# Designing a minibinder for a Nosocomiicoccus DUF1934 protein

An arginine stands out at this binding site, its positive charge set among leucine, methionine and aromatic side chains. It belongs to the target, a DUF1934 domain-containing protein from Nosocomiicoccus. A 91-residue minibinder meets the site with its second helix and nearby loops and strands.

Target sequence: MYRLKQTIKQKSGRENFSQTVKVEKILKGNRTFLKYDEMLNGETVPVILSIEDDVVRIMRSGPVTMKFQFVKGKLTDTVYETVAGRHRFKVYTTEVKTAEDEVFISYKLFENDEILGHYKYHLKKEA

Starting binder sequence: LSDNPNAIIARLPGLKVIAVLNKDGRIEYELLRLDGSIFAEGTVPPEEAADEIVDELEKKVESPDQRTALRVIRPGLKREIRERQEEQRRQ

Structure prediction before any mutation:
């Protein structure tokens, strides 16, 4: 079992989210895949996290998808389609740390050059 | 509400919104979990609907991605509602 902790820090304040997830770890060459179901509002949302070198990708699947790519010191895109069409967010990753049973990502999210907040993603195996 | 061809539908991780501008010029809305269960609903003036819907959804936020989605859903709902009001006036 892994603990998933996520943090948003904005001008209005700080929010923390935490849940325990069961992770399936798959090794394919130089790629590591972590597959888990995130619980949101009583529903399971499948997630695939992949690690290749120093690049982490996170993809939620289901009726709504959001795909993230995290590369330290780089801007990347994520796209969200909603009632108003497709929205493109910019993701600036400040830190990526990966270990055998731990993933930590620190990033900023932007929409139309406006910062939305500072985010942390932490997935760590529980003892 | 979902079978109305003019329905406004917004999706976010784990949750769904359906809203319709009715003949009286008011917005009828349903907020649903993905299993189809309704956790909030109402009928409100169109100028209040986006804010009321987002305020109800904010009570259900359990992830950063849902918080991010709500940031863009509010102005999107306002625009879609205005478009339905303009359409209704032309008829």
């Amino acid at each position: 079992m892994y603990r998933l902790k996520q943090t948003i820090k904005q001008k209005s304040g700080r929010e923390n989210f935490s849940q325990t997830v069961k992770v399936e770890k798959i090794l394919k060459g130089n790629r590591t895949f972590l597959k888990y179901d995130e619980m949101l509002n009583g529903e399971t949302v499948p997630v695939i996290l992949s690690i290749e070198d120093d690049v982490v990708r996170i993809m939620r699947s289901g009726p709504v998808t959001m795909k993230f790519q995290f590369v330290k010191g780089k801007l990347t895109d994520t796209v969200y389609e909603t009632v108003a069409g497709r929205h493109r967010f910019k993701v600036y990753t400040t830190e990526v740390k990966t270990a055998e049973d731990e993933v930590f990502i620190s990033y900023k999210l932007f929409e139309n050059d406006e910062i939305l907040g500072h985010y942390k993603y932490h997935l760590k195996k529980e003892a | 509400l979902s079978d109305n061809p003019n329905a406004i539908i917004a999706r976010l991780p784990g949750l769904k919104v359906i809203a319709v501008l009715n003949k009286d010029g008011r917005i009828e809305y349903e907020l649903l979990r993905l299993d189809g269960s309704i956790f909030a609903e109402g009928t409100v003036p169109p100028e209040e609907a986006a804010d009321e819907i987002v305020d109800e959804l904010e009570k259900k936020v359990e992830s950063p991605d849902q918080r991010t989605a709500l940031r863009v859903i509010r102005p999107g709902l306002k625009r879609e509602i205005r478009e339905r009001q303009e359409e209704q006036r032309r008829q």

All structures and binding effects here are computed, and however reasonable they look, none has been measured. Each candidate is compared with the parent sequence, the best design up to that point, and substitutions always refer to the binder.

## The second helix and its neighbouring loops

The first candidate, S63R/R71F, has far weaker predicted binding. Binder Ser63 only grazes the target, whereas Arg63 forms a salt bridge with target Glu38 but also lies against target Arg60, a like charge. Binder Phe71 keeps the contact with target Leu116 and loses the salt bridge to Glu114. Either the repulsion or the lost charge pair could be responsible.

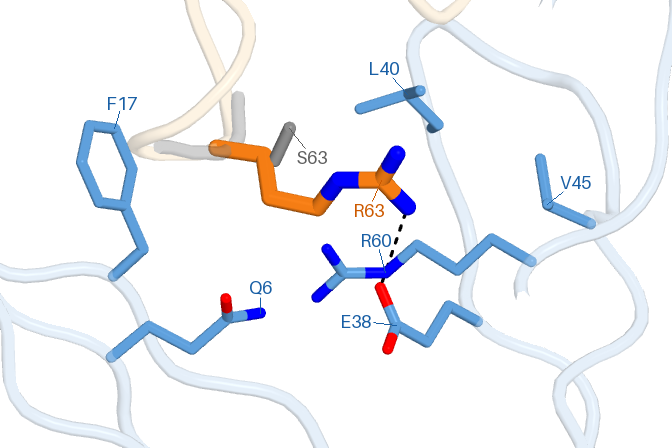
S63R near target Glu38, Leu40 and Arg60, with the old side chain in gray, the new one in orange and target residues in blue. These views use one predicted model apiece and draw its polar contacts as dashes; some don't hold up in repeat predictions, and the text doesn't count them.

With E62Q/T68V, predicted binding is weaker. Binder Gln62 keeps the hydrogen bond to the backbone of target Asn41 but loses the one to its side chain. Binder Val68 adds target Met66 to the contacts threonine makes with Phe89 and Leu109, while packing against target Val83 is lost elsewhere. The effects of the substitutions cannot be separated here, and the starting design remains the parent sequence.

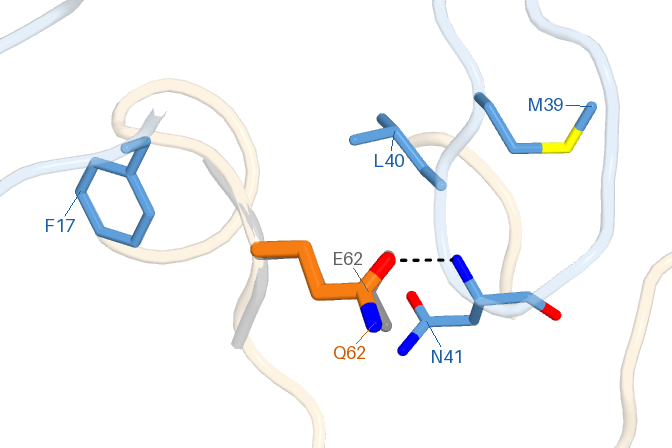
E62Q beside target Met39, Leu40 and Asn41.

L34I/T68V strengthens predicted binding. Binder Val68, with a methyl in place of threonine's hydroxyl, rests against the hydrophobic target residues Met66 and Phe89. Binder Ile34 leaves target Pro63 but stays against Glu43. That glutamate gains a salt bridge with binder Arg11 and a hydrogen bond from the Gly14 backbone, and it is no longer close to the like charge of binder Asp35. Both substitutions are carried forward.

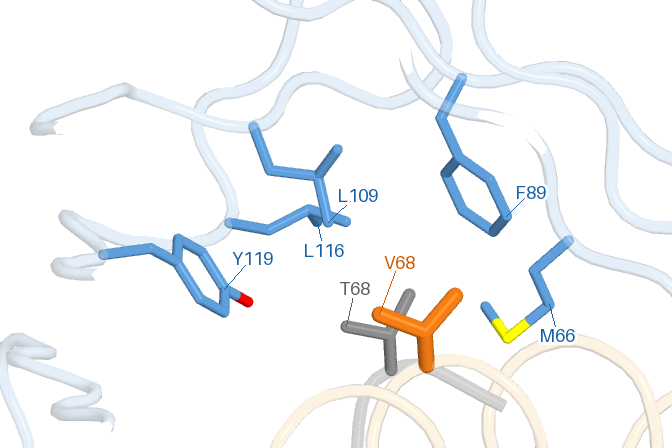
T68V among target Met66, Phe89 and Leu109.

## The start of the helix and the loops facing target Glu43

G14L/P64D makes predicted binding far weaker. In the parent sequence, the backbone of binder Gly14 bonds to target Glu43, and binder Pro64 nestles among target Gln6, Ile8, Phe17 and Tyr119. The candidate cannot be placed reliably on the target, so its contacts are unknown. Burying a carboxylate in that largely nonpolar patch may be costly, as may losing glycine's backbone freedom.

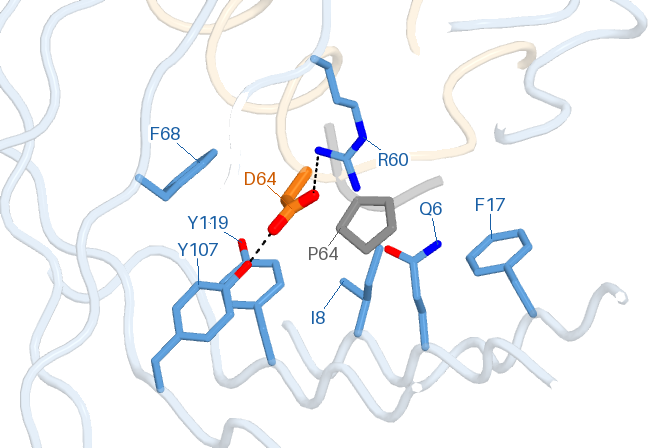
P64D with target Gln6, Ile8, Phe17 and Tyr119.

Predicted binding is also far weaker for G14R/P64F, and again no trustworthy bound arrangement emerges. Phenylalanine is hydrophobic but much bulkier than proline, and arginine puts a long side chain where there was none. Since both candidates remove Gly14 and Pro64 from the binder together, neither shows which matters more.

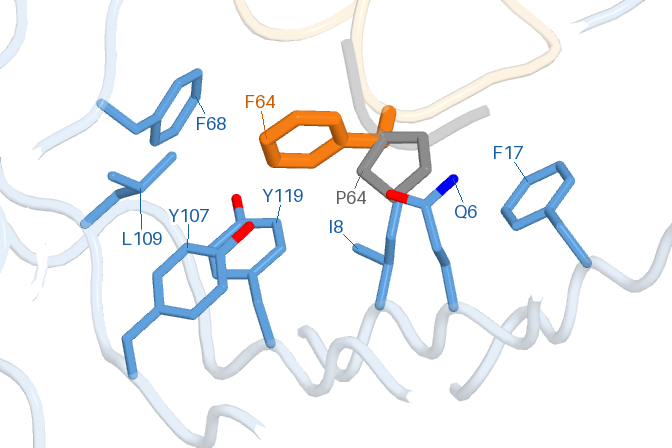
P64F with target Ile8, Phe17, Phe68 and Tyr119.

The pair I34L/P64V gives far weaker predicted binding. Binder Val64 still meets target Gln6, Ile8 and Tyr119 but misses Phe17. Binder Leu34 still touches target Glu43, yet the bonds from binder Arg11 and Gly14 to that glutamate disappear, and binder Asp35 is close to it again.

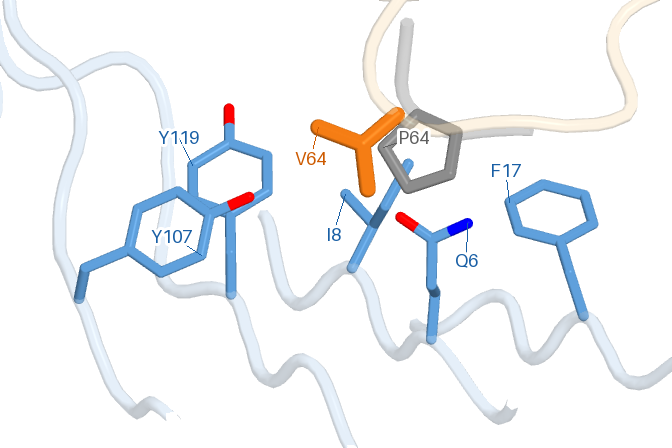
P64V facing target Gln6, Ile8, Phe17 and Tyr119.

On its own, I34L weakens predicted binding. The same changes appear around target Glu43, which ties them to binder position 34. Leucine and isoleucine both touch the glutamate, so the advantage of isoleucine is probably indirect: branching close to the backbone may settle the loops in a way that favors their polar contacts.

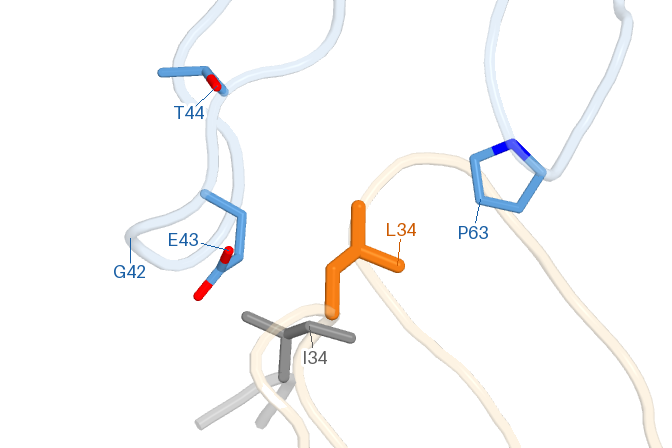
I34L next to target Gly42, Glu43 and Pro63.

P64V alone also leaves predicted binding weaker, though less so than the pair. The contact with target Phe17 is again lost. Proline's ring probably fits this patch better, and its restricted backbone suits the first turn of a helix. The parent sequence keeps both Ile34 and Pro64.

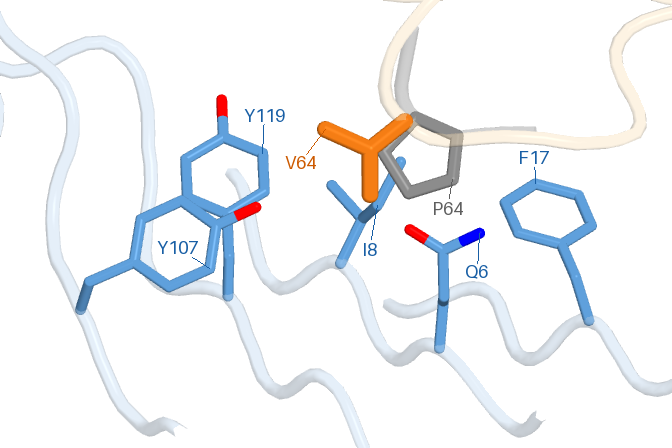
P64V with target Ile8, Phe17, Tyr107 and Tyr119.

## The helix face, from target Arg60 to Glu111

Q66Y yields stronger predicted binding. Binder Gln66 touches target Leu40 and hydrogen bonds to Asn41; tyrosine gives up that bond and lies across Leu40, Arg60, Val64 and Met66. Binder Pro13 also shifts from target Val64 to Leu40, Val45 and Pro63. The broader packing seems to outweigh the lost polar contacts, and Tyr66 enters the parent sequence.

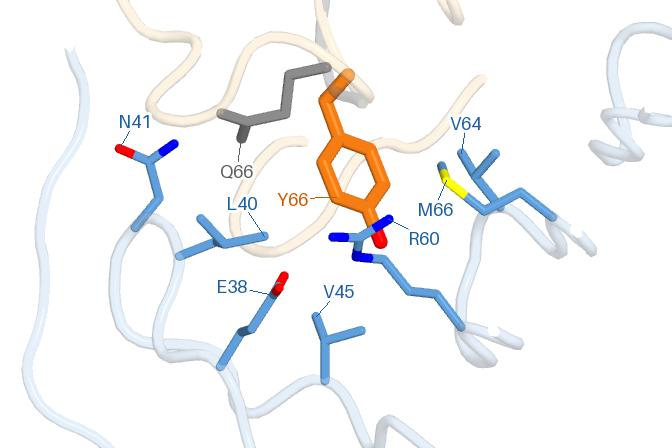
Q66Y among target Leu40, Arg60, Val64 and Met66.

With V72L/P75R, predicted binding is stronger again. Binder Leu72 stays against target His87 and Phe89 and trades Gly85 and Arg86 for Tyr80. Binder Pro75 has no lasting target contact, whereas Arg75 forms a salt bridge with target Glu111. Removing a proline from the middle of a helix may also help, since proline cannot donate a backbone hydrogen bond. Both substitutions are kept, though their separate contributions are unknown.

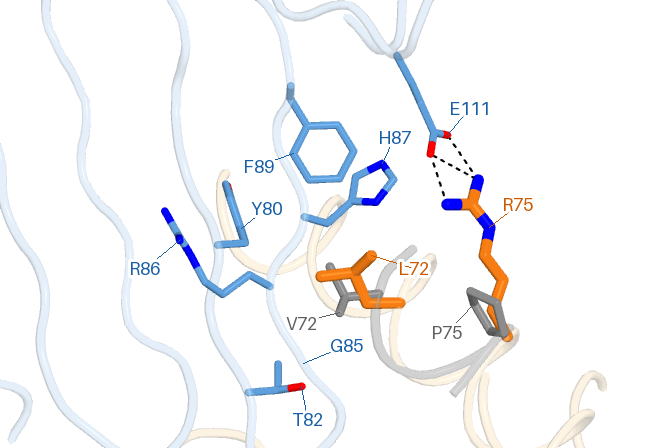
V72L/P75R with target Tyr80, His87, Phe89 and Glu111.

L15S/D65F produces far weaker predicted binding. Binder Ser15 loses leucine's contact with target Asn41. Binder Phe65 touches target Gln6, Arg60, Met66, Phe68 and Tyr121, but cannot make aspartate's salt bridge to Arg60 or its hydrogen bond to Tyr107. Covering an arginine while removing its charge partner is plausibly expensive, although the change at position 15 may share the blame.

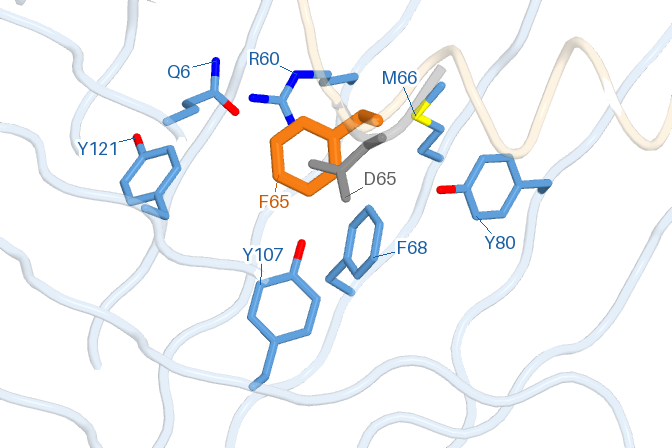
D65F surrounded by target Arg60, Met66, Phe68 and Tyr107.

## The binder's strands and the surface around target Asn41 and Arg60

I9V leaves predicted binding about the same. Neither isoleucine nor valine makes a persistent target contact from this position in the binder's first strand, which fits the lack of an effect. The parent sequence retains Ile9.

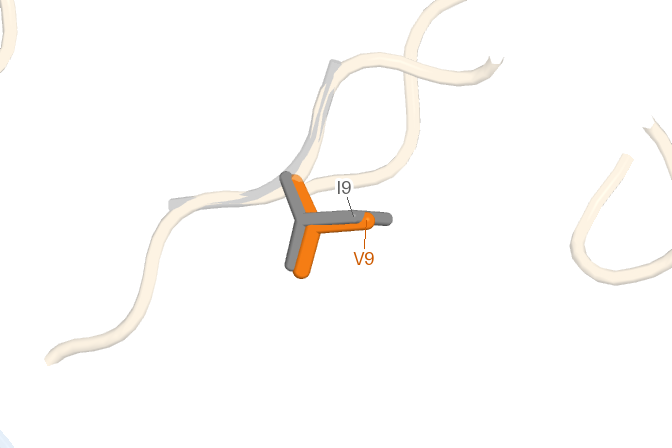
I9V in the binder, with no target residue near enough to be drawn.

Predicted binding is essentially unchanged by E62Q. Both side chains touch target Leu40 and Asn41 and bond to the Asn41 backbone, and here glutamine also bonds to the Asn41 side chain. The negative charge thus seems dispensable in this parent sequence, a reason for caution in blaming the earlier E62Q/T68V result on glutamine alone. Binder Glu62 stays.

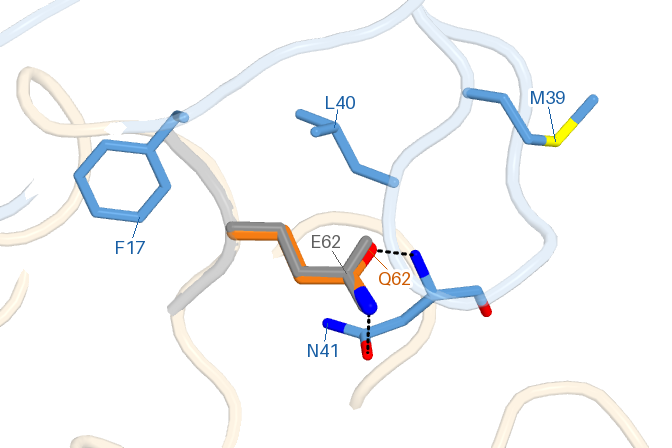
E62Q alongside target Phe17, Leu40 and Asn41.

Y66E makes predicted binding stronger. The broad packing of the binder's tyrosine gives way to a salt bridge with target Arg60. Elsewhere, binder Asp65 now bonds to target Tyr80 through its side chain, and binder Arg79 regains a hydrogen bond to the backbone of target Ala84. Tyrosine and glutamate both engage Arg60, unlike the original glutamine, and pairing with its charge appears the better way to do so. Glu66 is carried forward.

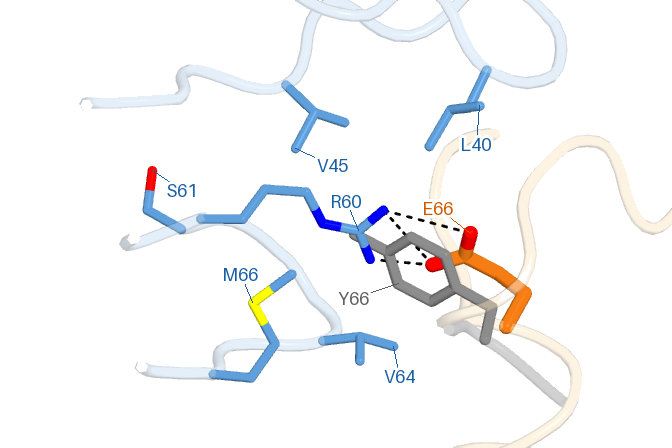
Y66E near target Leu40, Arg60, Val64 and Met66.

For E62W/R67K, predicted binding is far weaker. In the parent sequence, binder Glu62 bonds to the backbone of target Asn41, while binder Arg67 touches target Ile8 and pairs with Glu15. The candidate has no dependable modelled position, so there are no new contacts to explain the result.

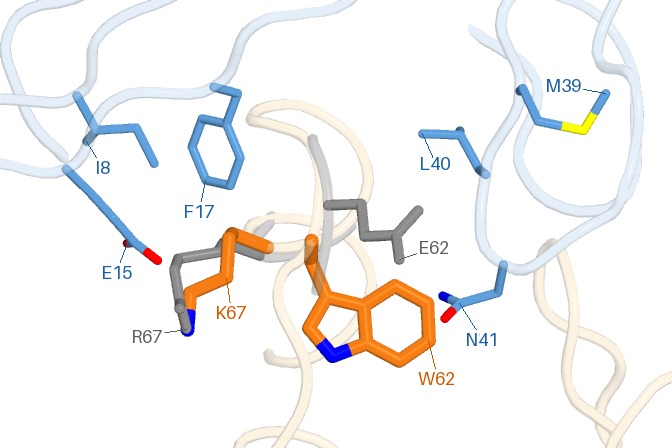
E62W/R67K laid onto the earlier design's pose, with target Ile8, Glu15, Leu40 and Asn41.

R67K by itself makes little difference to predicted binding. Lysine preserves the salt bridge with target Glu15 and the contact with Ile8, and it also reaches Phe17. This points to tryptophan as the likely problem in the preceding pair, perhaps because it is too bulky for the binder loop. The parent sequence keeps Arg67.

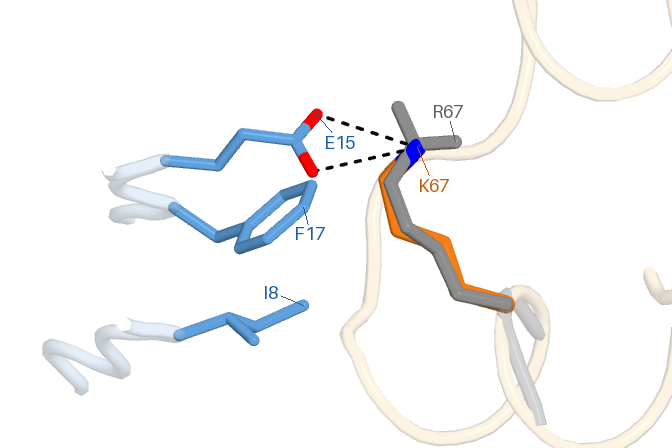
R67K beside target Ile8, Glu15 and Phe17.

A10G/E66G weakens predicted binding. Binder Ala10 only brushes target Val83, whereas binder Glu66 pairs with target Arg60, and neither glycine holds a target contact. Losing the salt bridge is a likely cause, but glycine can also destabilize helices and strands, so either substitution may contribute.

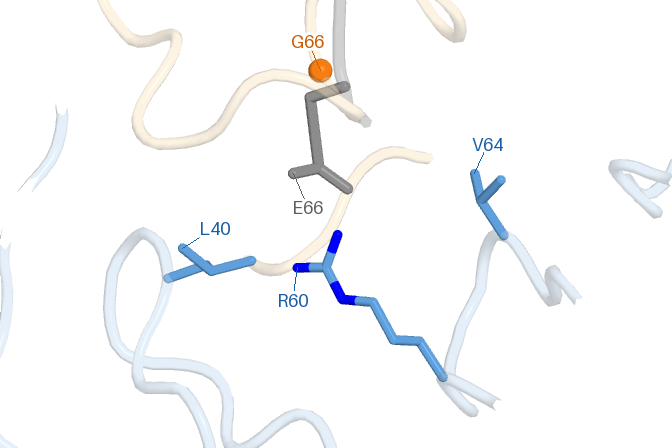
E66G with target Leu40, Arg60 and Val64.

With L15H, predicted binding holds about level. Histidine lies against target Asn41 just as leucine does, suggesting that this contact does not need a strictly hydrophobic side chain. The substitution is not adopted.

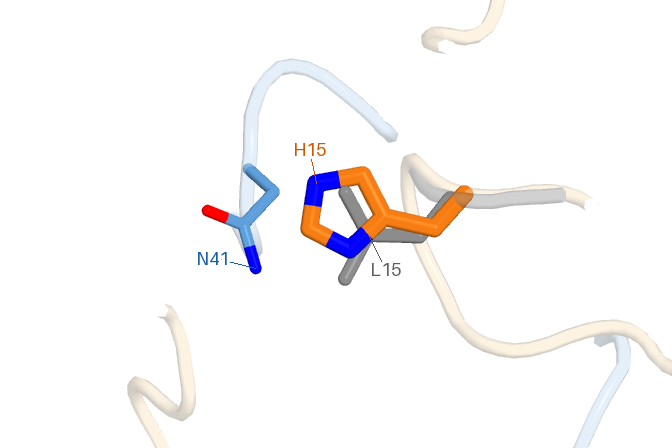
L15H next to target Asn41.

## The whole interface

The best design carries L34I/Q66E/T68V/V72L/P75R. Its predicted binding is far stronger than that of the starting design, and its interface is modelled with confidence.

Final binder sequence: LSDNPNAIIARLPGLKVIAVLNKDGRIEYELLRIDGSIFAEGTVPPEEAADEIVDELEKKVESPDERVALRLIRRGLKREIRERQEEQRRQ

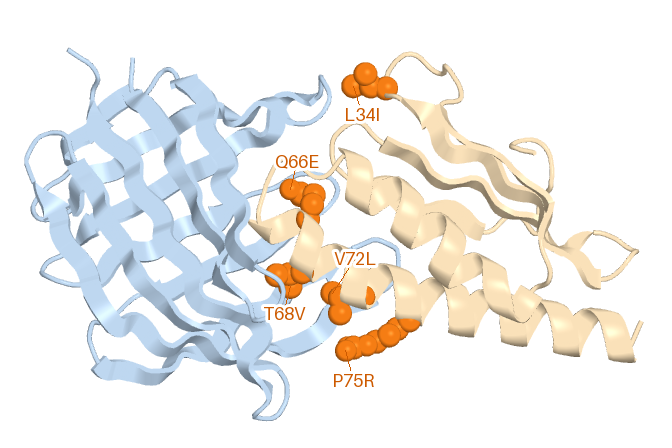
The final complex, with the target in pale blue, the binder in pale orange and side chains that differ from the start as orange spheres.

The predictions favor a binder helix whose charges complement the target's. Acidic side chains at binder positions 65 and 66 pair with target Arg60. Arginine or lysine at 67 meets target Glu15, and arginines at 71 and 75 face the acidic patch of target Glu111 and Glu114.

Among these charges, the favored binder has nonpolar side chains: Pro64 against target Ile8, Phe17 and Tyr119, Val68 against target Tyr80, Phe89 and Leu109, and Leu72 against target His87. The support for Val68, Leu72 and Arg75 comes only from paired substitutions. Outside the helix, the predictions prefer isoleucine at 34, with binder Arg11 and Gly14 bonding to target Glu43. Beside target Asn41, they accept glutamate or glutamine at 62 and leucine or histidine at 15.

The clearest changes to avoid are replacing binder Pro64 and returning position 34 to leucine. On the less direct evidence of paired substitutions, the predictions also disfavor a positive charge beside target Arg60, aromatic rings in place of binder Asp65 or Arg71, large side chains at 14, tryptophan at 62 and glycine at 66.